Shaping a minibinder against steroid delta-isomerase

The target is steroid delta-isomerase: MLDYAAPQHFPRASAPMNDVMERYIANINDPDPEFAATAFADSYTGEDPVGTGLLELTRQGSMFDLDLFDVPFTPKKAELIAPVRTTFANSAAMAFTFWAEVDGREITIDIIDVMTFDADGKIVHIDAHWGVNTIRLVD

The starting binder is: SDDDDEGRKIDIDIDYDPDSKELRVKIDVKVGDVEIDFDSKAKAKNPTEKKMEKLKKQRRIMLKAAVDEFPDDPEMLRLLVILIIFVLLRALV

Here is the predicted structure of the unmutated complex.
Amino acid sequence: MLDYAAPQHFPRASAPMNDVMERYIANINDPDPEFAATAFADSYTGEDPVGTGLLELTRQGSMFDLDLFDVPFTPKKAELIAPVRTTFANSAAMAFTFWAEVDGREITIDIIDVMTFDADGKIVHIDAHWGVNTIRLVD
Amino acid sequence: SDDDDEGRKIDIDIDYDPDSKELRVKIDVKVGDVEIDFDSKAKAKNPTEKKMEKLKKQRRIMLKAAVDEFPDDPEMLRLLVILIIFVLLRALV
Repeated sequence: MLDYAAPQHFPRASAPMNDVMERYIANINDPDPEFAATAFADSYTGEDPVGTGLLELTRQGSMFDLDLFDVPFTPKKAELIAPVRTTFANSAAMAFTFWAEVDGREITIDIIDVMTFDADGKIVHIDAHWGVNTIRLVD
Repeated sequence: SDDDDEGRKIDIDIDYDPDSKELRVKIDVKVGDVEIDFDSKAKAKNPTEKKMEKLKKQRRIMLKAAVDEFPDDPEMLRLLVILIIFVLLRALV
């Protein structure tokens, strides 16, 4: 194998990745204080949306720690559009709709997350794909 | 609608105060009759000038895409400006 980050390993059991991604969605809907400890590596990275800069995160810090930001943005819920898509490697993807309140108005964003997992099945990287064509006002 | 440079303005300012460790981000968008400005603050860890300039350039591209998609929708444009500030602050904090 190559000596940078180990590339895809085959075969890879898909159930742990599927479970983590479903719990990610469930945690948006009903926050579980134990979720981060069981789902994430000690430190992990992401881009959200893709192309806007690398986020460097720790398991103790929440991606949704809104107390750090002076912006009127509140996550509301999320809902899978289709079943989680696993691969033969340490990667899985999901398509979901994300609801948020922004400045007193509710929006949806249709998002595809692609996650990379370590050998213990913990999330090490998240790429969130969304842009102007997937954002809608909720009437 | 006409979306050329006449009546179109997109400005982003990022200011970091190392004493207070606060970022201030201001975004001003003007497209035809639509005018949106917004600013926000967050705590940050000494972002480099090179990083701030790169992120400002990237966010200008995002704002241009928003304006191209919703040129006559001031409500949607305001919401997208707020989202873009949120995304920018996440990358700098």

All structures and binding effects described here are computed predictions, and none comes from a laboratory measurement.

What does A42I+A66K+R78F do to the starting design, the first parent? Binder Ala42 grazes target Leu68 and Phe69, binder Ala66 grazes target Val132, and binder Arg78 forms a salt bridge with target Asp103. The swaps are predicted to diminish binding sharply and are dropped. No reliable bound arrangement emerges. Losing the charge pair or crowding the alanine sites could each be responsible.

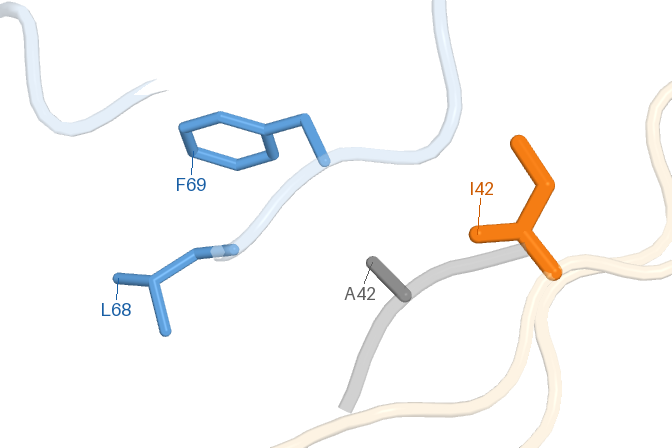
A42I near target Leu68 and Phe69, overlaid on the parent's pose, with the old side chain gray, the new one orange and target residues blue. In every panel, a dashed line is a polar contact in that particular model; the text goes by what most predictions agree on, which may be fewer bonds.

How does V34Q+F38L fare? In the binder's third strand, Val34 has no lasting contact and Phe38 rests on target Pro72. The pair is predicted to be harmless but no better, so the parent stays. Neither new residue holds the target steadily, suggesting that the ring's contact with the proline is dispensable.

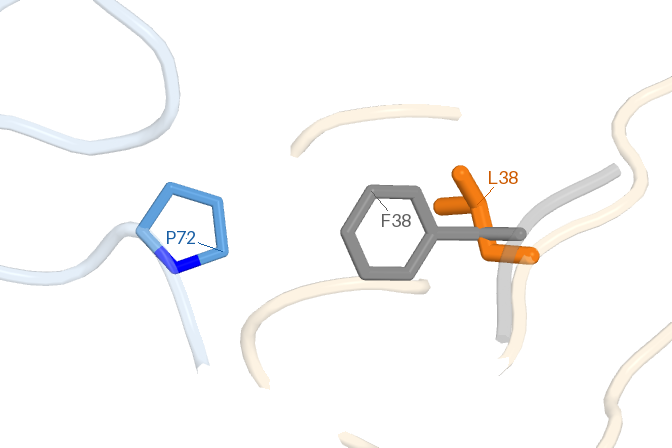
F38L beside target Pro72.

What follows from K54F+F86V? Lys54, in the binder's first helix, makes no steady contact, while Phe86, in its second, lies against target Leu66, Phe69 and Phe73. The modelled interaction gets stronger, and this becomes the parent. Binder Phe54 now covers target Thr52 and Gly53, and binder Val86 fits against target Leu66, Val71 and Phe73. The new ring may add buried surface, or valine may fit the greasy patch better, but the trial cannot separate these effects.

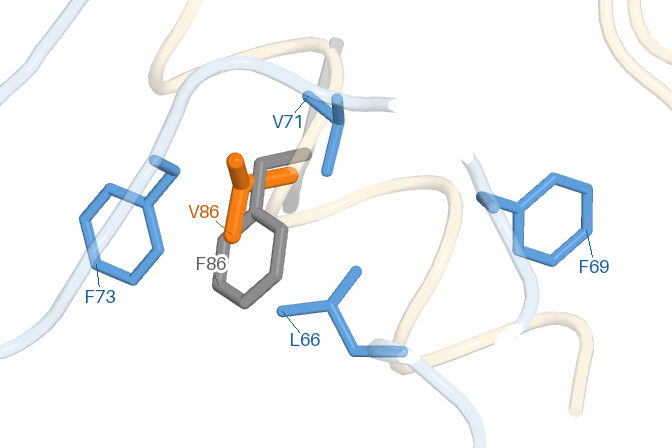
F86V among target Leu66, Phe69, Val71 and Phe73.

What about A66P+V86E+V87I? Binder Ala66 grazes target Val132, binder Val86 occupies that greasy patch, and binder Val87 meets target Pro49, Thr52 and Trp130. The variant underperforms badly in silico and is discarded. The binder shifts, its Glu86 keeping only target Phe73 and its Ile87 meeting target Asp48 and Trp130, while its Pro66 makes no steady contact. A charge among nonpolar groups and a proline within a helix are both plausible costs.

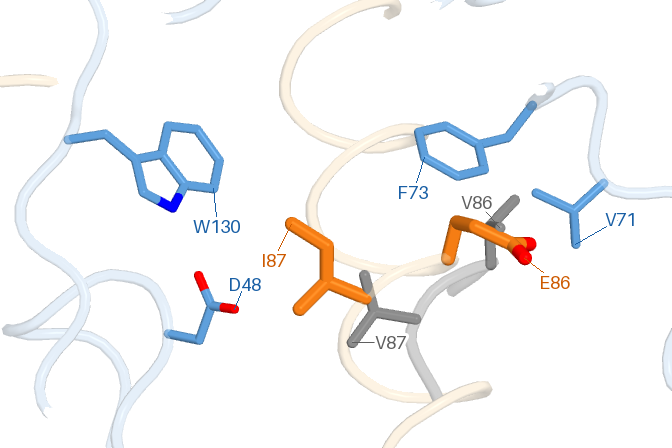
V87I and V86E near target Asp48, Val71, Phe73 and Trp130, with the old binder overlaid on the new pose.

How does S40I+Q58S compare? Binder Ser40, on the third strand, brushes target Phe69 and Asp70, and binder Gln58, on the first helix, brushes target Gly51 and Thr52. The pair is predicted to be harmful and is not kept. Binder Ser58 settles on target Thr52, but binder Ile40 only skims target Val71, and its strand neighbours Phe38 and Ala42 lose packing. A bulkier side chain may unseat this strand.

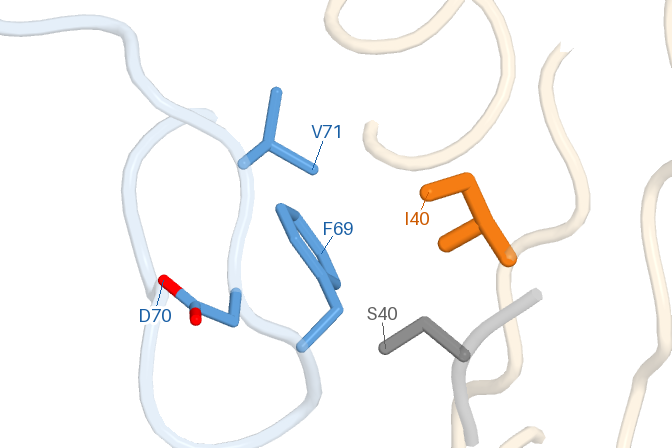
S40I beside target Phe69, Asp70 and Val71.

What happens with E75W+L83Y in the second helix? Binder Glu75 pairs with the charge of target Arg105, and binder Leu83 nestles against target Phe73 and Ile107. The modelled interaction gets much weaker, so the parent stands. The pose moves, with binder Trp75 lying on target Arg105 and Leu137, and binder Tyr83 hydrogen bonding to target Asp48 and touching target Phe73 and Trp130. These contacts apparently cannot repay a lost salt bridge, a large polar ring in a nonpolar site, or both.

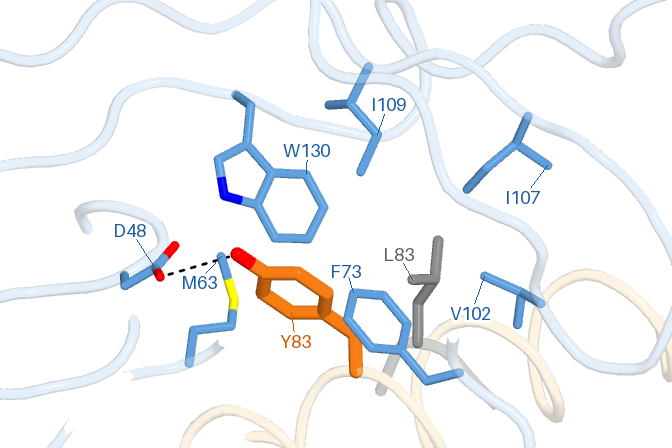
L83Y among target residues including Asp48, Phe73, Ile107 and Trp130.

Where does A42G+K51H+A91S lead? Binder Ala42 now sits against target Leu68 and Phe69, while binder Lys51 and Ala91 skim target Leu54 and Leu55, respectively. The set is predicted to diminish binding and is dropped. Binder Gly42 hardly reaches its partners, His51 has no steady contact, and Ser91 stays marginal. Glycine removes a packing methyl group and tends to loosen strands, which may contribute.

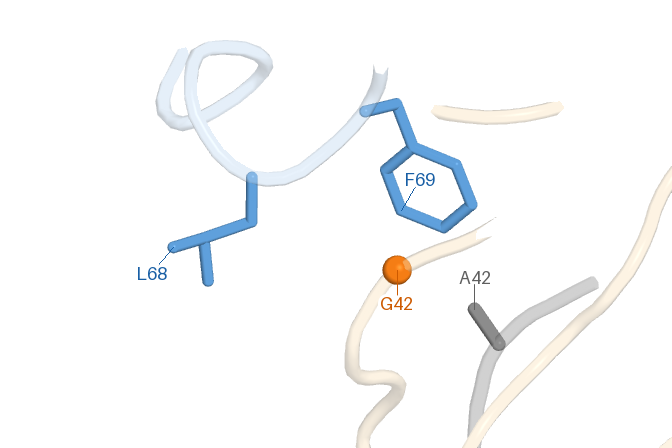
A42G beside target Leu68 and Phe69.

What is the effect of V25D+S40K? Binder Val25, on the second strand, leans on target Phe69, and binder Ser40 lightly touches target Phe69 and Asp70. The variant underperforms in silico, leaving the parent in place. Binder Asp25 loses the aromatic contact, and binder Lys40 forms no salt bridge with target Asp70. Charged groups probably make poor neighbours for the target's phenylalanine.

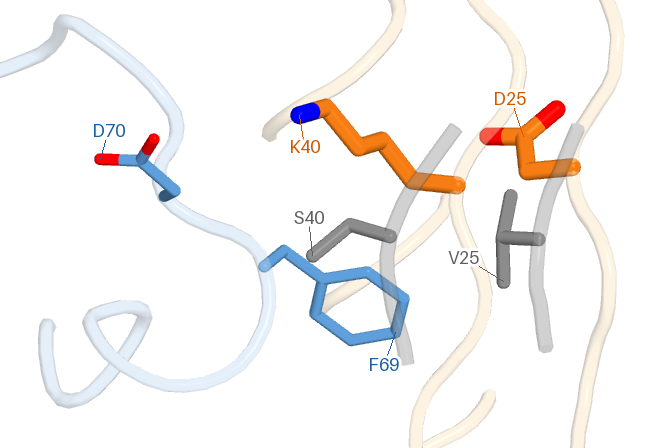
S40K and V25D near target Phe69 and Asp70.

How about K41E+L89M? Binder Lys41 grazes target Leu68 and Phe69, and binder Leu89, late in the second helix, contacts target Phe69 and Val71. The modelled interaction gets weaker, and neither swap is kept. Binder Glu41 has no steady partner, and binder Met89 retains only target Phe69. Branched leucine may fill this spot better, though a new negative charge near target Asp70 could also matter.

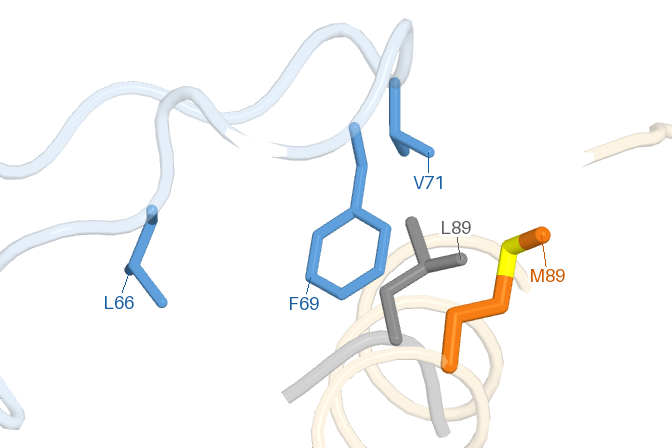
L89M near target Leu66, Phe69 and Val71.

What does L23S+L80V bring? Binder Leu23, on the second strand, just reaches target Phe69, and binder Leu80, on the second helix, rests on target Ile135. The pair is predicted to boost binding and is carried forward. Binder Ser23 has no steady contact, while Val80 keeps its partner. Binder Ala65 and Leu83 gain packing on target Val132 and Ile135, respectively, although binder Leu79 leaves target Leu137. Smaller side chains may let the helices settle more snugly.

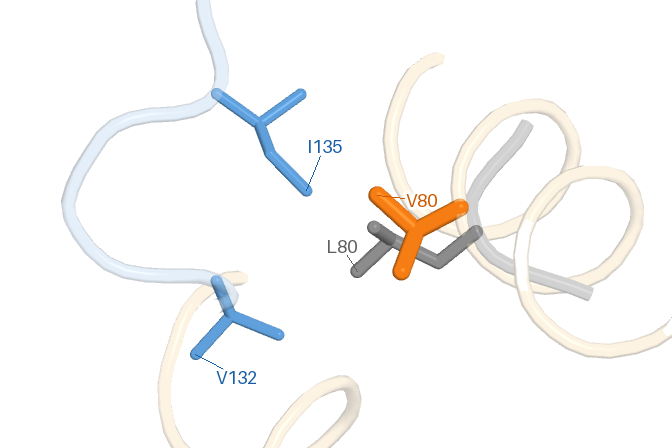
L80V beside target Val132 and Ile135.

How does A66Y+F70L perform against this parent? Binder Ala66 and the loop residue Phe70 both skim target Val132, with the latter also near target Ile135. The swaps are predicted to be harmful and are discarded. Binder Tyr66 only brushes target Pro49 and Thr52, binder Leu70 has no steady contact, and binder Ala65 and Glu69 come off target Val132. Either swap could disturb how the end of the first helix sits.

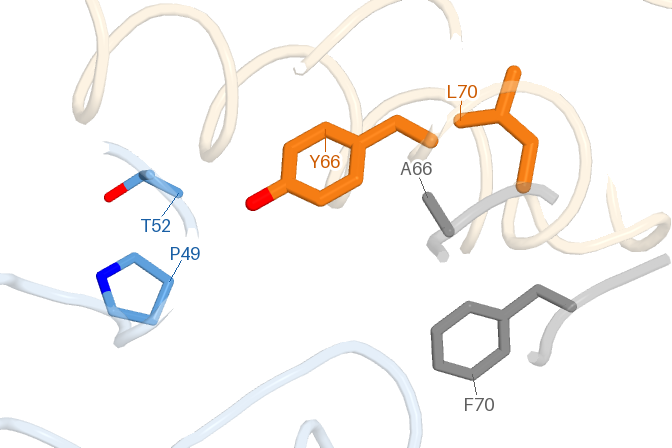
A66Y and F70L with target Pro49 and Thr52, the old binder overlaid on the new pose.

What comes of M76L+V87L? Binder Met76 lies on target Arg136 and Leu137, and binder Val87 on target Pro49, Thr52 and Trp130. The modelled interaction is about unchanged, and the parent stays. The new leucines keep only target Leu137 and Trp130, respectively. Meanwhile binder Arg59 hydrogen bonds to the backbone of target Thr52 and binder Met62 reaches target Pro49, perhaps compensating.

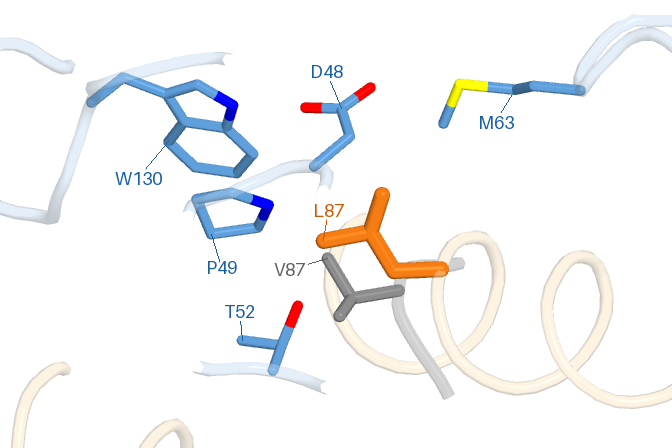
V87L among target Asp48, Pro49, Thr52, Met63 and Trp130.

And D28K+M76L? Binder Asp28, on the second strand, has no lasting contact, and binder Met76 again starts on target Arg136 and Leu137. The pair is predicted to be harmless, with no gain to carry forward. Binder Lys28 stays free of the target, and binder Leu76 keeps target Leu137. Together with the previous trial, this suggests that leucine serves about as well as methionine here.

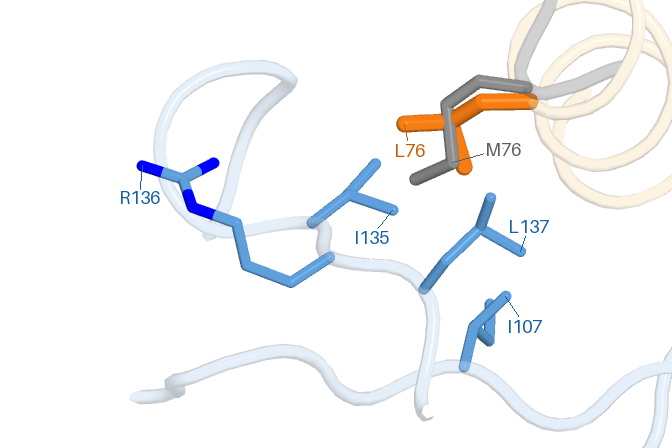
M76L near target Ile107, Ile135, Arg136 and Leu137.

What does F38K+E75Q change? Binder Phe38 now rests on target Val71, and binder Glu75 forms its salt bridge with target Arg105. The variant underperforms in silico and is dropped. Binder Lys38 hydrogen bonds to the backbone of target Asp70, but neutral Gln75 scarcely reaches the target's arginine. Both trials replacing the binder's Glu75 lose ground, hinting that its charge matters, though neither isolates it.

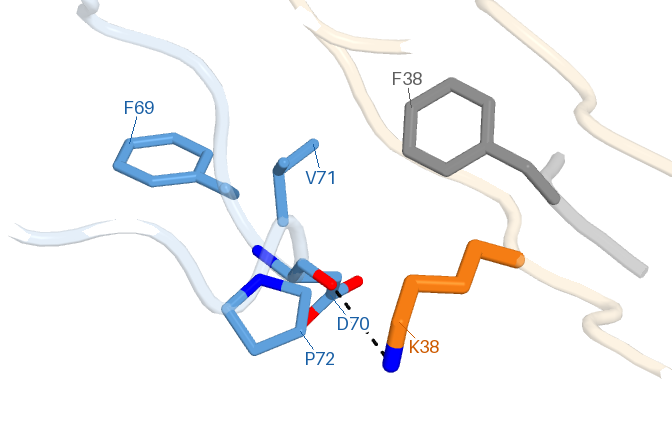
F38K beside target Phe69, Asp70, Val71 and Pro72.

How does L55M+F70L turn out? Binder Leu55 lightly touches target Thr52, as binder Phe70 does target Val132 and Ile135. The pair is predicted to diminish binding, so the parent remains. Neither new residue has a steady contact, and binder Ala65 again leaves target Val132. F70L is common to this trial and A66Y+F70L, so the ring may support the local structure despite its faint contacts.

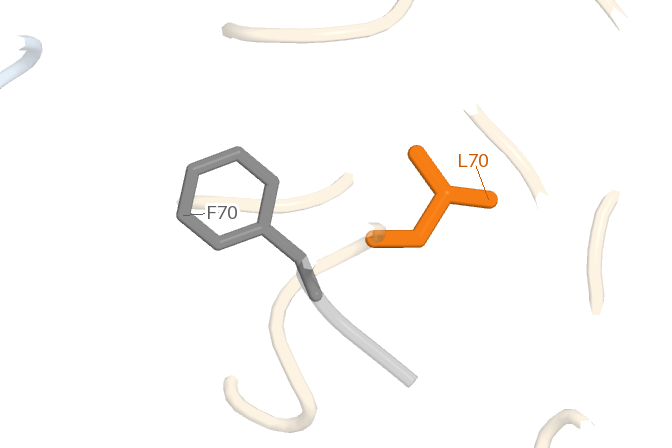
F70L, with the old binder overlaid on the new pose and no target residue near enough to draw.

What results from S40L+K50E+V87L? In this parent, binder Ser40 hydrogen bonds to the backbone of target Asp70, binder Lys50 has no steady partner, and binder Val87 meets target Pro49, Thr52 and Trp130. The modelled interaction gets weaker, and the set is discarded. Binder Leu40 trades the hydrogen bond for packing on target Phe69, binder Glu50 stays unengaged, and binder Leu87 keeps only target Trp130. Since V87L is tolerated alongside M76L, suspicion falls on losing the small polar serine, though K50E may contribute.

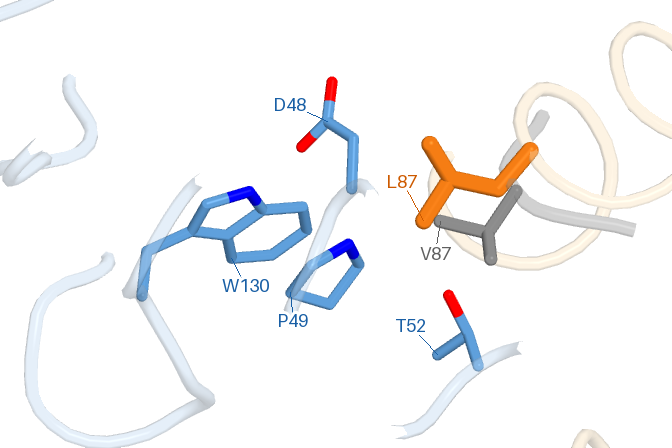
V87L near target Asp48, Pro49, Thr52 and Trp130.

What about K43F+E69W+R90Y? Binder Lys43 grazes target Leu68, and binder Glu69 leans on target Val132. Binder Arg90 forms a salt bridge with target Asp48, lies along target Leu55, Met63 and Leu66, and hydrogen bonds to that methionine's backbone. The set is predicted to be very harmful and is dropped. The binder cannot be placed with confidence, so no contacts explain the result. The added rings may be too bulky together.

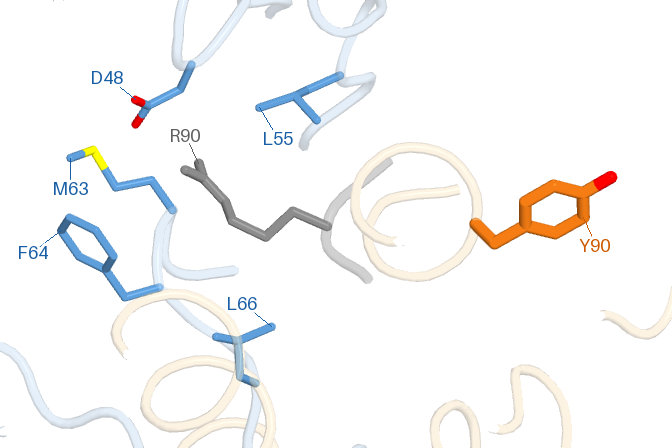
R90Y overlaid on the parent's pose, near target Asp48, Leu55, Met63, Phe64 and Leu66.

How does E69Y+R90M fare? Binder Glu69 again starts on target Val132, and binder Arg90 in its network around target Asp48. The variant performs about level with the parent in silico and is not adopted. Binder Tyr69 covers target Val132 and Asn133, while binder Met90 merely skims target Phe64 and Leu66. Either the salt bridge matters less than it appears to, or the tyrosine offsets its loss.

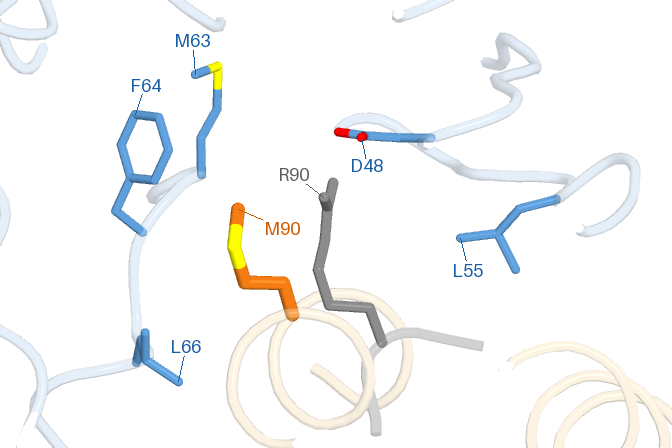
R90M near target Asp48, Leu55, Met63, Phe64 and Leu66.

What does D3V+I10V+S20T do? Binder Asp3 and Ser20 lie in loops and Ile10 in the first strand, all without steady target contact. The variant outperforms the parent in silico and replaces it. The new residues also stay off the target, but binder Gln58 gains packing on target Gly51 and Thr52, and binder Arg59 hydrogen bonds to that threonine's backbone. Direct contacts do not explain the gain, which may reflect an adjustment of the binder's fold.

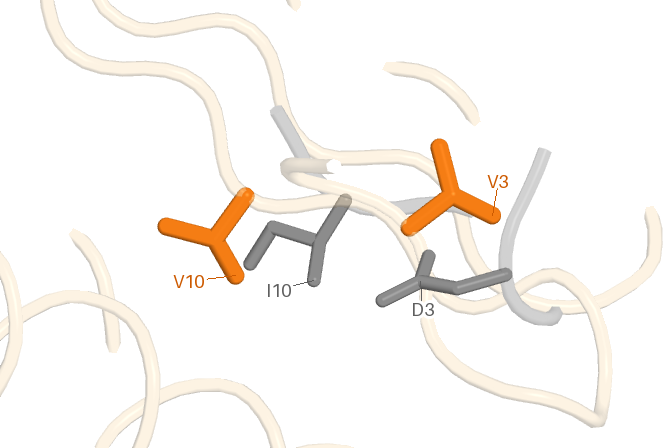
D3V and I10V, with no target residue near enough to draw.

The best design overall carries K54F+F86V, L23S+L80V and D3V+I10V+S20T. It far outperforms the start in silico, with a confidently predicted interface: SDVDDEGRKVDIDIDYDPDTKESRVKIDVKVGDVEIDFDSKAKAKNPTEKKMEFLKKQRRIMLKAAVDEFPDDPEMLRLVVILIIVVLLRALV

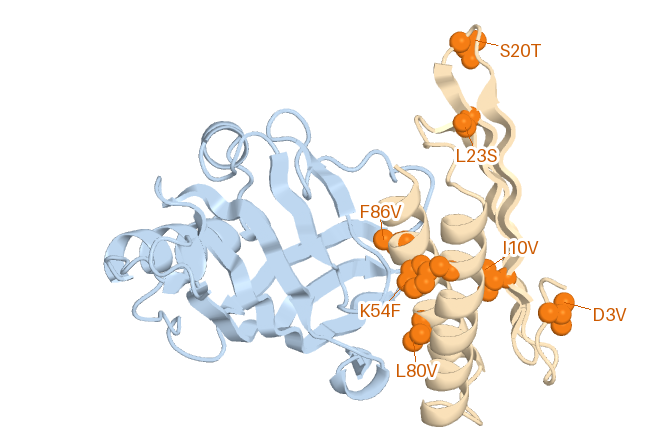
The whole final complex, with the target pale blue, the binder pale orange and side chains that differ from the start as orange spheres.

The predictions favor a second helix with a face of medium-sized nonpolar side chains. Binder Leu79, Val80, Ile82, Leu83 and Val86 cover target Pro72, Phe73, Val102, Ile107 and Ile135, while binder Val87 meets target Pro49, Thr52 and Trp130, and binder Leu89 meets target Leu68. Complementary charges border this face: binder Glu75, Arg78 and Arg90 pair with target Arg105, Asp103 and Asp48, respectively, although the last pair can be lost alongside E69Y.

They also favor a first helix that covers the target's Gly51 to Gly53 loop with aromatic Phe54 and the long side chains of Gln58, Arg59 and Met62, while staying against target Val132. Elsewhere in the binder, they lean toward a small hydrogen-bonding Ser40, a compact Ala42, a nonpolar Val25 and retention of Ala66 and Phe70. They disfavor combinations that put charge against nonpolar patches, a bulky polar ring at binder position 83, or proline or large residues at binder position 66. Because every trial combines swaps, each preference for a single position remains an inference.